The starting design is an antibody Fv that sits against a mostly helical face of its target, a thiamine-binding protein domain-containing protein.

Target: MVIADIAVMPLRPYKGEEEMYKVVDACIAEIEKSGLKCEIGAMSTTVEGDFDEVFELLKKVHKIPFNLGCERVITVARVDEKAGGLTIDEKLRNHR

Starting design: VH: QVQLVQSGAEVKKPGSSVKVSCKASGYTFTDYDISWVRQAPGQGLEWIGGIDPEKGETNYNAKFQGRVTITVDKSTTTAYMELSSLRSEDTAVYFCARTVEIGRTYLLNVWGQGTTVTVSS VL: DIQMTQSPSSLSASVGDRVTITCKASQSIGEAVAWYQQKPGKAPKFLIYADGLRFSGVPDRFSGSGSGTDFTLTISSLQPEDFATYFCQQGYSYPLTFGQGTKLEIK

In silico complex, binder last:
């Protein structure tokens, strides 16, 4: 089990703020439909899953803006892995 | 800048075969499936089949089973669709299209310009 | 195979009108619908996935709605360039299948 923090930033063409939010929301919906435990944040979405599942999801999510006709996308991901596994609840145990 | 460019129009006799090409550019060819769709004059759209360019794995509409072969050439980033035992009802415009998946939904986000195939005696 | 039944088959409207095209799937497909525009002599053009995920360059007057079996494409204020044939398509499972099309004509 790993934790990943994912932010997708479509760069061009610029579609205006409202349309850009819809593209980002499509990425979030892909994460939600993956079946992996996730927490939607203001700056990113955190997921918890098997290493290969998380990286397959990251690949799919990065491509969503391209599938909708964007030409350039930056995706930022931070991956936290502890030997033997790590969960969101374990990482946050002292704050929840 | 994703582009699919197809071969030119063909006139064929019943019983013959036709092979249509679809040259892809502007993206990583092996990242996306290619689908083939046809449209008879004044009619709707009919999915023929598709191919995974990385693995060469095909999926065909049962209606065309035994008559259609879809292939790729990775070195030229070109897909091909061959339809054999042509009949007059195979007269149509044949399109290639790039298949993408969004939210577990397969859809065709970029299309070639179409190739007119006319089957007449 | 999942059948897509589209209505109406043709529609006459004026510039500025609001139009609605419907599509019904023969079984539940969740939100797995795509909409296409086709002008005479041209290839279809992808417009919208599901309830409003528009392809780049598609104007915001185009919107989609629905889930399960009943789906709608709406054009909120027709423009001259919108007169075309429109198709729905289910992408839930292979074979991919299309509605019969709706021809939108100028009144």
């Amino acid at each position: 089990m790993v934790i990943a923090d994912i932010a997708v930033m479509p760069l061009r063409p610029y579609k205006g703020e409202e349309e850009m939010y819809k593209v980002v929301d499509a990425c979030i919906a892909e994460i939600e439909k993956s079946g992996l435990k996730c927490e939607i944040g203001a700056m990113s979405t955190t997921v918890e899953g098997d290493f290969d599942e998380v990286f397959e999801l990251l690949k799919k999510v990065h491509k969503i803006p391209f599938n909708l006709g964007c030409e350039r996308v930056i995706t930022v991901a931070r991956v936290d892995e502890k030997a033997g596994g790590l969960t969101i609840d374990e990482k946050l145990r002292n704050h929840r | 800048q994703v582009q699919l460019v197809q071969s030119g129009a063909e006139v064929k006799k019943p019983g013959s075969s036709v092979k249509v090409s679809c040259k892809a550019s502007g993206y990583t060819f092996t990242d996306y499936d290619i689908s083939w769709v046809r449209q008879a004059p004044g009619q709707g759209l009919e999915w023929i089949g598709g191919i995974d360019p990385e693995k060469g794995e095909t999926n065909y509409n049962a209606k065309f089973q035994g008559r259609v072969t879809i292939t790729v050439d990775k070195s030229t980033t070109t897909a091909y669709m061959e339809l054999s035992s042509l009949r007059s009802e195979d007269t149509a415009v044949y399109f290639c299209a790039r298949t993408v998946e969004i939210g577990r939904t397969y859809l065709l986000n970029v299309w070639g310009q179409g190739t007119t195939v006319t089957v007449s005696s | 195979d999942i059948q897509m039944t589209q209505s109406p088959s043709s529609l006459s409207a004026s510039v500025g009108d609001r139009v609605t095209i419907t599509c019904k799937a023969s079984q539940s497909i969740g939100e797995a619908v795509a909409w296409y525009q086709q002008k005479p002599g041209k290839a279809p053009k992808f417009l919208i996935y599901a309830d409003g995920l528009r392809f780049s360059g598609v104007p915001d007057r185009f919107s989609g709605s629905g889930s399960g079996t009943d789906f709608t494409l709406t054009i909120s204020s027709l423009q001259p360039e919108d007169f075309a044939t429109y198709f729905c398509q289910q992408g839930y499972s292979y074979p991919l299948t299309f509605g019969q099309g709706t021809k939108l004509e100028i009144k």

All structures and binding effects described here are computed, not measured. Residues are numbered sequentially along each chain, without an antibody numbering scheme.

Heavy-chain CDR-H1 and CDR-H3 gather around target Asn67, with heavy-chain Ile102 resting against target Ile64, Asn67 and Leu68. Light-chain CDR-L2 covers target Lys22, Ala26, Leu68 and Gly69. Each step is compared with the parent sequence, meaning the best design so far.

## Step 1

Heavy-chain Asp31 forms a salt bridge with target Lys63, and light-chain Leu53 lies against target Lys22 and Ala26. True or false: heavy-chain D31R with light-chain L53D would favor binding.

Prediction: False; it would strongly disfavor binding.

The complex cannot be modelled reliably. Arginine probably repels the lysine, while aspartate puts charge on a nonpolar contact; either could be responsible.

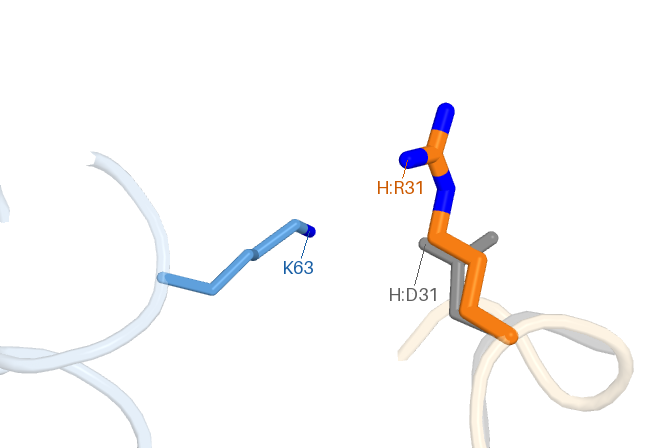
Heavy-chain D31R overlaid on the parent's pose, with the old side chain gray, the new one orange and target Lys63 blue. These views use one predicted model apiece and draw its polar contacts as dashes; a bond that most other predictions lack is treated as absent in the text.

## Step 2

Heavy-chain Val100, in CDR-H3, rests against target Asn67. Does V100A improve binding?

Prediction: Yes, greatly. V100A enters the parent sequence.

Alanine keeps that contact, while heavy-chain Tyr32 now also presses against target Asn67 and heavy-chain Glu101 gains a salt bridge with target Lys60. The smaller side chain seems to let its neighbours settle onto the helix.

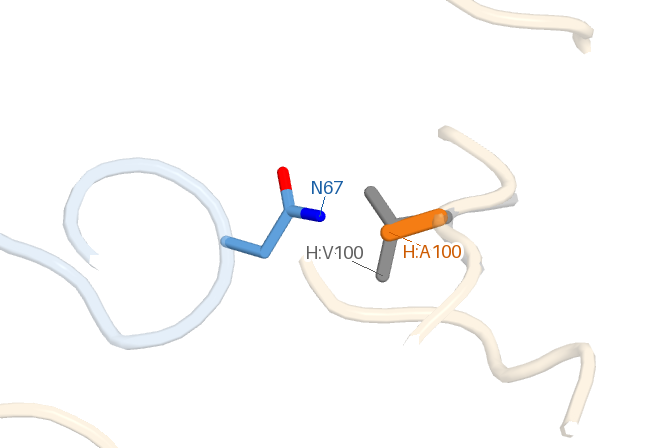
Heavy-chain V100A beside target Asn67.

## Step 3

Heavy-chain Ala100 touches target Asn67, and light-chain framework residue Tyr49 grazes target Lys33. Is binding impaired by heavy-chain A100D with light-chain Y49N?

Prediction: Yes, severely.

No dependable binding arrangement emerges. Burying a carboxylate in the snug space beside target Asn67 is plausibly costly, though losing the tyrosine may contribute.

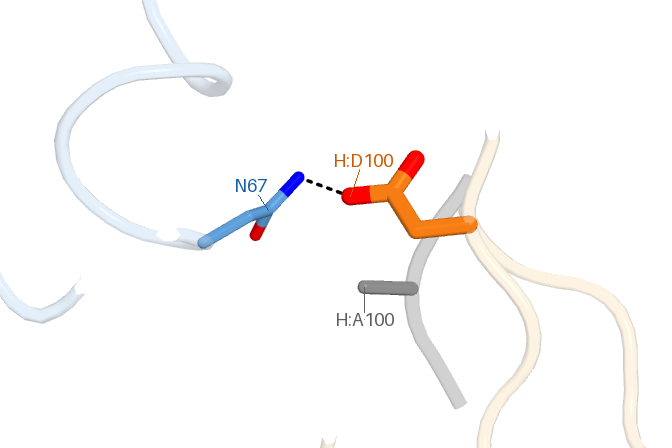
Heavy-chain A100D beside target Asn67.

## Step 4

Heavy-chain Gly103, in CDR-H3, hydrogen bonds through its backbone to target Glu30. Consider G103H. Does it raise, lower or preserve binding?

Prediction: It lowers binding sharply.

The antibody cannot be placed with confidence, so no new contacts explain the result. The loop may rely on glycine's flexibility in this parent sequence.

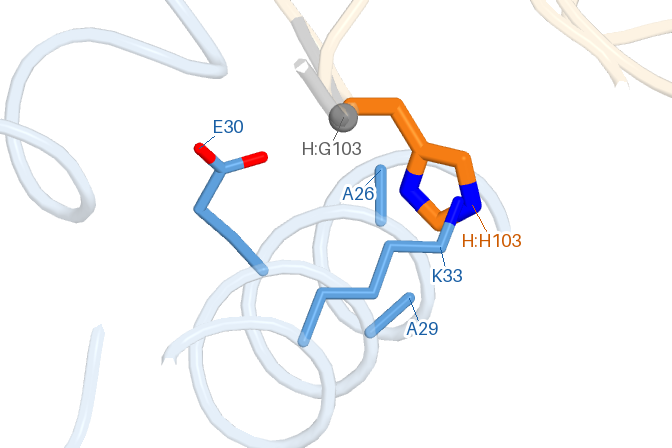
Heavy-chain G103H overlaid on the parent's pose, with target Ala26, Ala29, Glu30 and Lys33.

## Step 5

Heavy-chain Glu101 pairs with target Lys60 and makes a backbone hydrogen bond to target Asn67; heavy-chain Gly103 bonds to target Glu30. Does E101N/G103Y make the antibody bind better?

Prediction: No, it binds far worse.

Again the placement is uncertain. Neutral asparagine cannot keep the salt bridge, and tyrosine may disturb the loop, but their effects are not separated.

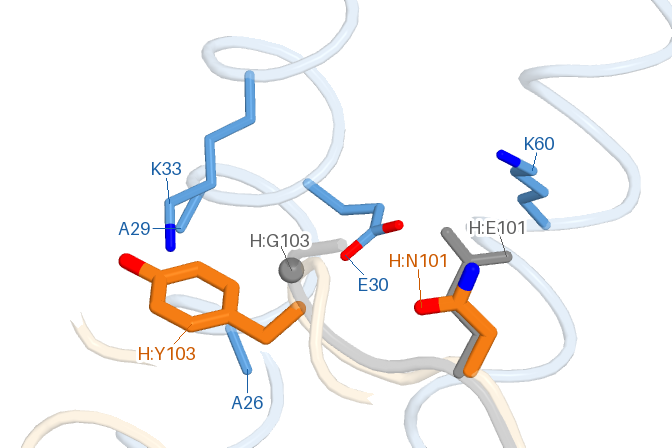
Heavy-chain E101N/G103Y overlaid on the parent's pose, with target Ala26, Ala29, Glu30, Lys33 and Lys60.

## Step 6

Heavy-chain Tyr32, in CDR-H1, both leans on and hydrogen bonds to target Asn67. True or false: Y32N would favor binding.

Prediction: False; it would disfavor binding.

The new asparagine only brushes target Asn67. Although it can form hydrogen bonds, it probably lacks the reach and broad surface of the tyrosine ring.

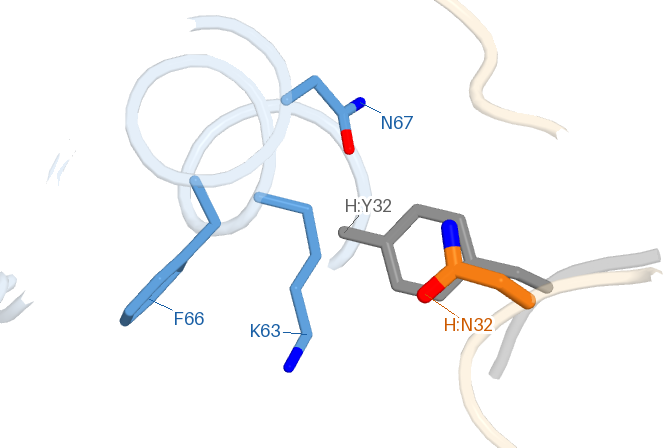
Heavy-chain Y32N with target Lys63, Phe66 and Asn67.

## Step 7

Heavy-chain Ala100 sits against target Asn67, and the heavy-chain Gly103 backbone bonds to target Glu30. Does A100V/G103L improve binding?

Prediction: No, it makes binding worse.

Both contacts survive, and leucine adds packing against target Ala29, Glu30 and Lys33. Despite other gains nearby, heavy-chain Tyr32 and Ile102 lose their packing against target Asn67 and Ile64 respectively, and light-chain Glu31 loses its salt bridge with target Lys33. Restoring valine reverses step 2 and may explain the decline, leaving leucine's own effect unclear.

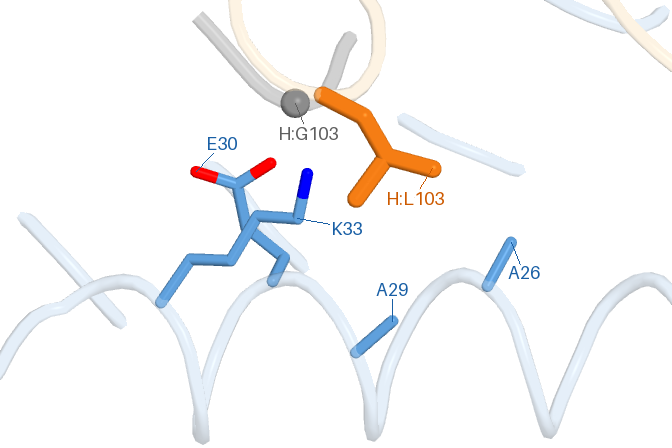
Heavy-chain G103L with target Ala26, Ala29, Glu30 and Lys33.

## Step 8

Light-chain Ser56, in CDR-L2, touches target Gly69 and shares a backbone hydrogen bond with target Leu68. Heavy-chain Gly103 still bonds to target Glu30. Is binding impaired by heavy-chain G103H with light-chain S56M?

Prediction: Not at all; it is enhanced. Both substitutions join the parent sequence.

Both backbone bonds remain. Histidine lies along target Ala26, Ala29, Glu30 and Lys33 and hydrogen bonds to the Ala26 backbone. Methionine reaches target loop residues Pro13, Gly69 and Cys70. Since G103H alone fares badly in step 4, methionine appears to make the difference, perhaps by anchoring an arrangement in which histidine becomes useful.

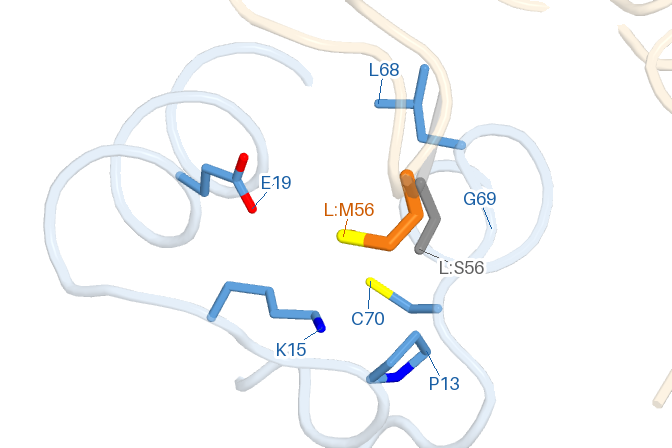
Light-chain S56M with target Pro13, Lys15, Glu19, Leu68, Gly69 and Cys70.

## Step 9

Heavy-chain Arg104 hydrogen bonds to the backbone of target Lys33, while light-chain Arg54 sits near the similarly charged target Lys22. Consider heavy-chain R104Q with light-chain R54W. Does the pair raise, lower or preserve binding?

Prediction: It lowers binding.

Glutamine keeps the hydrogen bond, and tryptophan replaces the charge repulsion with packing against target Lys22. These contacts do not explain the loss.

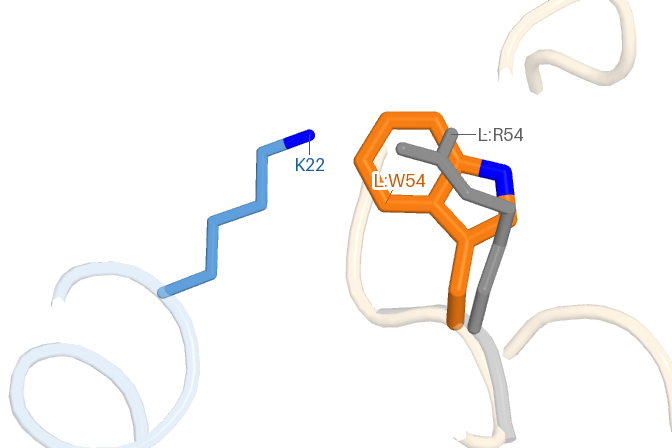
Light-chain R54W beside target Lys22.

## Step 10

Heavy-chain Tyr32 holds target Asn67, and light-chain Met56 contacts target Pro13, Leu68, Gly69 and Cys70. Does heavy-chain Y32T with light-chain M56I make the antibody bind better?

Prediction: No, it binds worse.

Threonine makes no lasting contact. Isoleucine keeps the backbone bond to target Leu68 but trades target Cys70 for Tyr14. Step 6 makes the missing tyrosine a likely cause, although isoleucine is not tested alone.

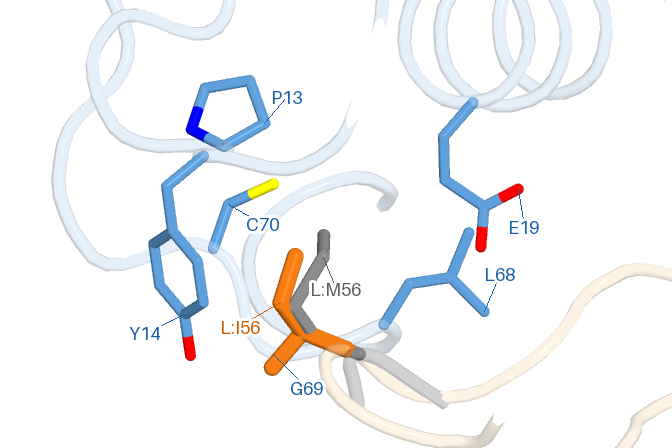
Light-chain M56I with target Pro13, Tyr14, Glu19, Leu68, Gly69 and Cys70.

## Step 11

Heavy-chain Asp31 lies against target Lys63 in a salt bridge, and heavy-chain Ala100 meets target Asn67. True or false: D31W/A100Q would favor binding.

Prediction: False; it would strongly disfavor binding.

The modelled complex is too uncertain to interpret. Tryptophan removes a charge pair, and glutamine probably crowds a site suited to alanine.

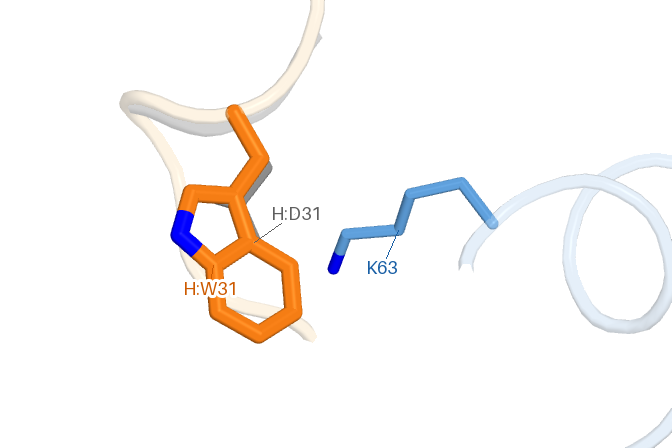
Heavy-chain D31W overlaid on the parent's pose, beside target Lys63.

## Step 12

Heavy-chain Lys55, in CDR-H2, has no consistent target contact, whereas heavy-chain His103 spans target Ala26, Ala29, Glu30 and Lys33. Does K55D/H103F improve binding?

Prediction: No, it makes binding much worse.

Aspartate also stays clear of the target. Phenylalanine retains only target Glu30 and Lys33, and heavy-chain Tyr32 loses its packing against target Asn67. Histidine's hydrogen bond to target Ala26, which phenylalanine cannot supply, probably matters, though the charge reversal could act indirectly.

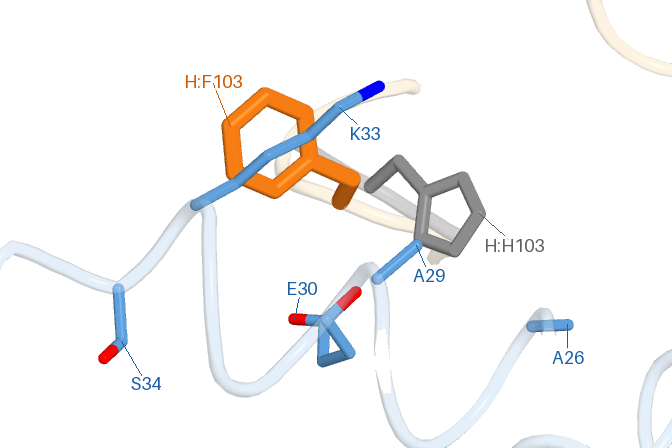
Heavy-chain H103F with target Ala26, Ala29, Glu30, Lys33 and Ser34.

## Step 13

Heavy-chain Ile102 nestles against target Ile64, Asn67 and Leu68, and light-chain Met56 against target Pro13, Gly69 and Cys70. Is binding impaired by heavy-chain I102L with light-chain M56W?

Prediction: Yes, it is impaired.

Leucine keeps the same partners. Tryptophan adds target Tyr14 and Lys15 but, like isoleucine in step 10, loses Cys70. Flexible methionine may fit these loops better, or leucine's different branching may carry a cost.

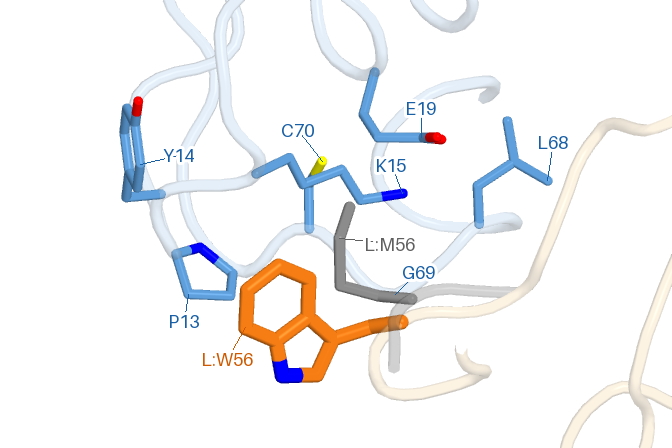
Light-chain M56W with target Pro13, Tyr14, Lys15, Glu19, Leu68, Gly69 and Cys70.

## Step 14

Light-chain Tyr49 now makes no persistent target contact, and light-chain Leu53 touches target Ala26. Consider Y49M/L53V. Does it raise, lower or preserve binding?

Prediction: It raises binding. Both substitutions are carried forward.

Methionine does not engage the target, but valine touches both target Ala26 and Leu68. Light-chain Asp51 and Asp60 gain salt bridges with target Lys33 and Lys22 respectively. Together, the smaller side chains may let the light chain sit closer.

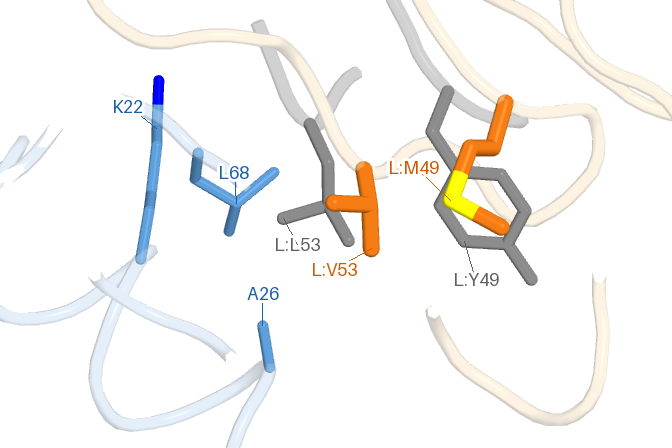
Light-chain Y49M/L53V with target Lys22, Ala26 and Leu68.

## Step 15

Heavy-chain Tyr32 and Ala100 both press on target Asn67, with tyrosine adding a hydrogen bond. Does Y32F/A100T make the antibody bind better?

Prediction: No, it binds far worse.

Phenylalanine only skims target Lys63 and Asn67. Threonine touches and hydrogen bonds to Asn67, but heavy-chain Glu101 loses its backbone bond to that residue. The missing tyrosine hydroxyl and threonine's added bulk probably unsettle this cluster, outweighing a new contact between light-chain Met56 and target Glu19.

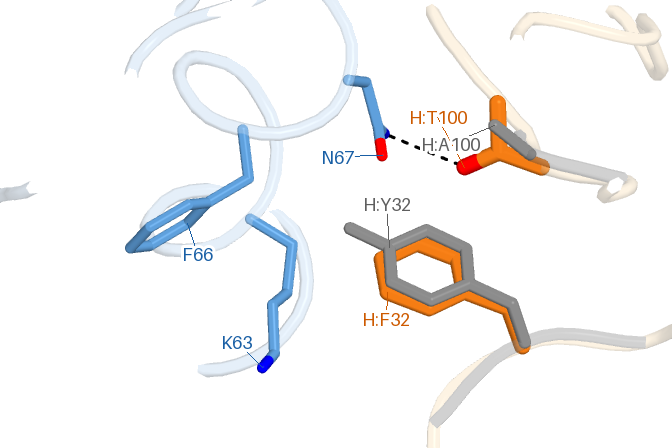
Heavy-chain Y32F/A100T with target Lys63, Phe66 and Asn67.

## Step 16

Heavy-chain Asn109, in CDR-H3, hydrogen bonds to the backbone of target Asn67. True or false: N109W would favor binding.

Prediction: False; it would strongly disfavor binding.

No trustworthy model of the complex results. Tryptophan probably sacrifices the hydrogen bond and is too large for the space.

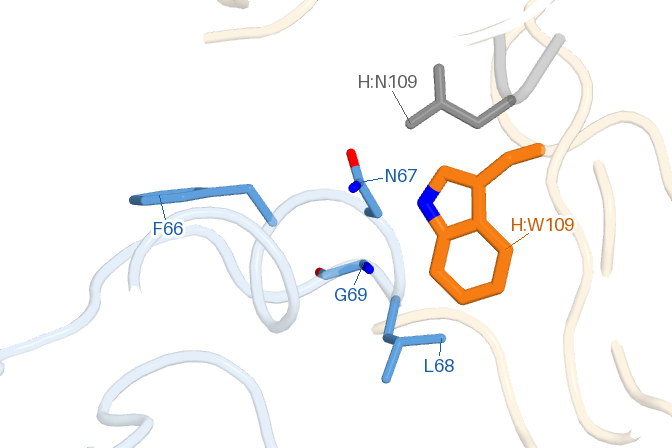
Heavy-chain N109W with target Phe66, Asn67, Leu68 and Gly69.

## What this target wants

The best design comes from step 14 and carries heavy-chain V100A/G103H and light-chain Y49M/L53V/S56M. Its interface is modelled with confidence, and its predicted binding ranks far above the starting design's.

Final design: VH: QVQLVQSGAEVKKPGSSVKVSCKASGYTFTDYDISWVRQAPGQGLEWIGGIDPEKGETNYNAKFQGRVTITVDKSTTTAYMELSSLRSEDTAVYFCARTAEIHRTYLLNVWGQGTTVTVSS VL: DIQMTQSPSSLSASVGDRVTITCKASQSIGEAVAWYQQKPGKAPKFLIMADGVRFMGVPDRFSGSGSGTDFTLTISSLQPEDFATYFCQQGYSYPLTFGQGTKLEIK

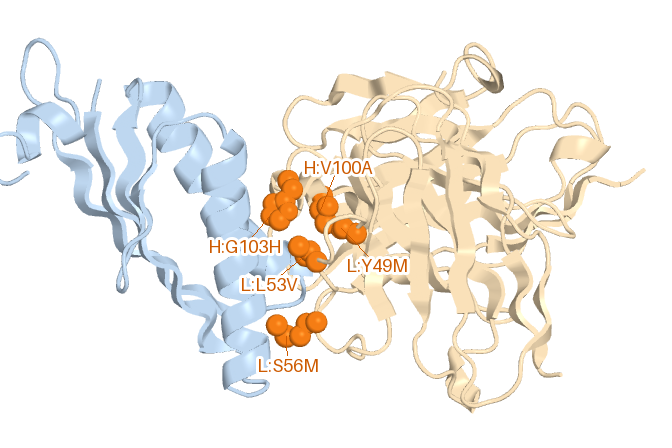
The final complex, with the target pale blue, the antibody pale orange and side chains that differ from the start as orange spheres.

The predictions favor a close fit around target Asn67. On the heavy chain, that means tyrosine at position 32 for reach and hydrogen bonding, small alanine at 100 and compact, polar asparagine at 109, with nonpolar Ile102 alongside. Acidic residues meet the target's lysines: heavy-chain Asp31 and Glu101 pair with Lys63 and Lys60, light-chain Glu31 and Asp51 with Lys33, and light-chain Asp60 with Lys22. None of these salt bridges is tested alone.

Two further preferences come as pairs. Flexible, nonpolar light-chain Met56 against the target loops accompanies hydrogen-bonding heavy-chain His103 along the helix, and compact light-chain Val53 against target Ala26 and Leu68 accompanies light-chain Met49.

The predictions argue against enlarging heavy-chain positions 100 or 109, replacing heavy-chain Tyr32, removing acidic partners of the lysines, or introducing heavy-chain His103 without light-chain Met56. They favor added contacts when the cluster around target Asn67 stays intact.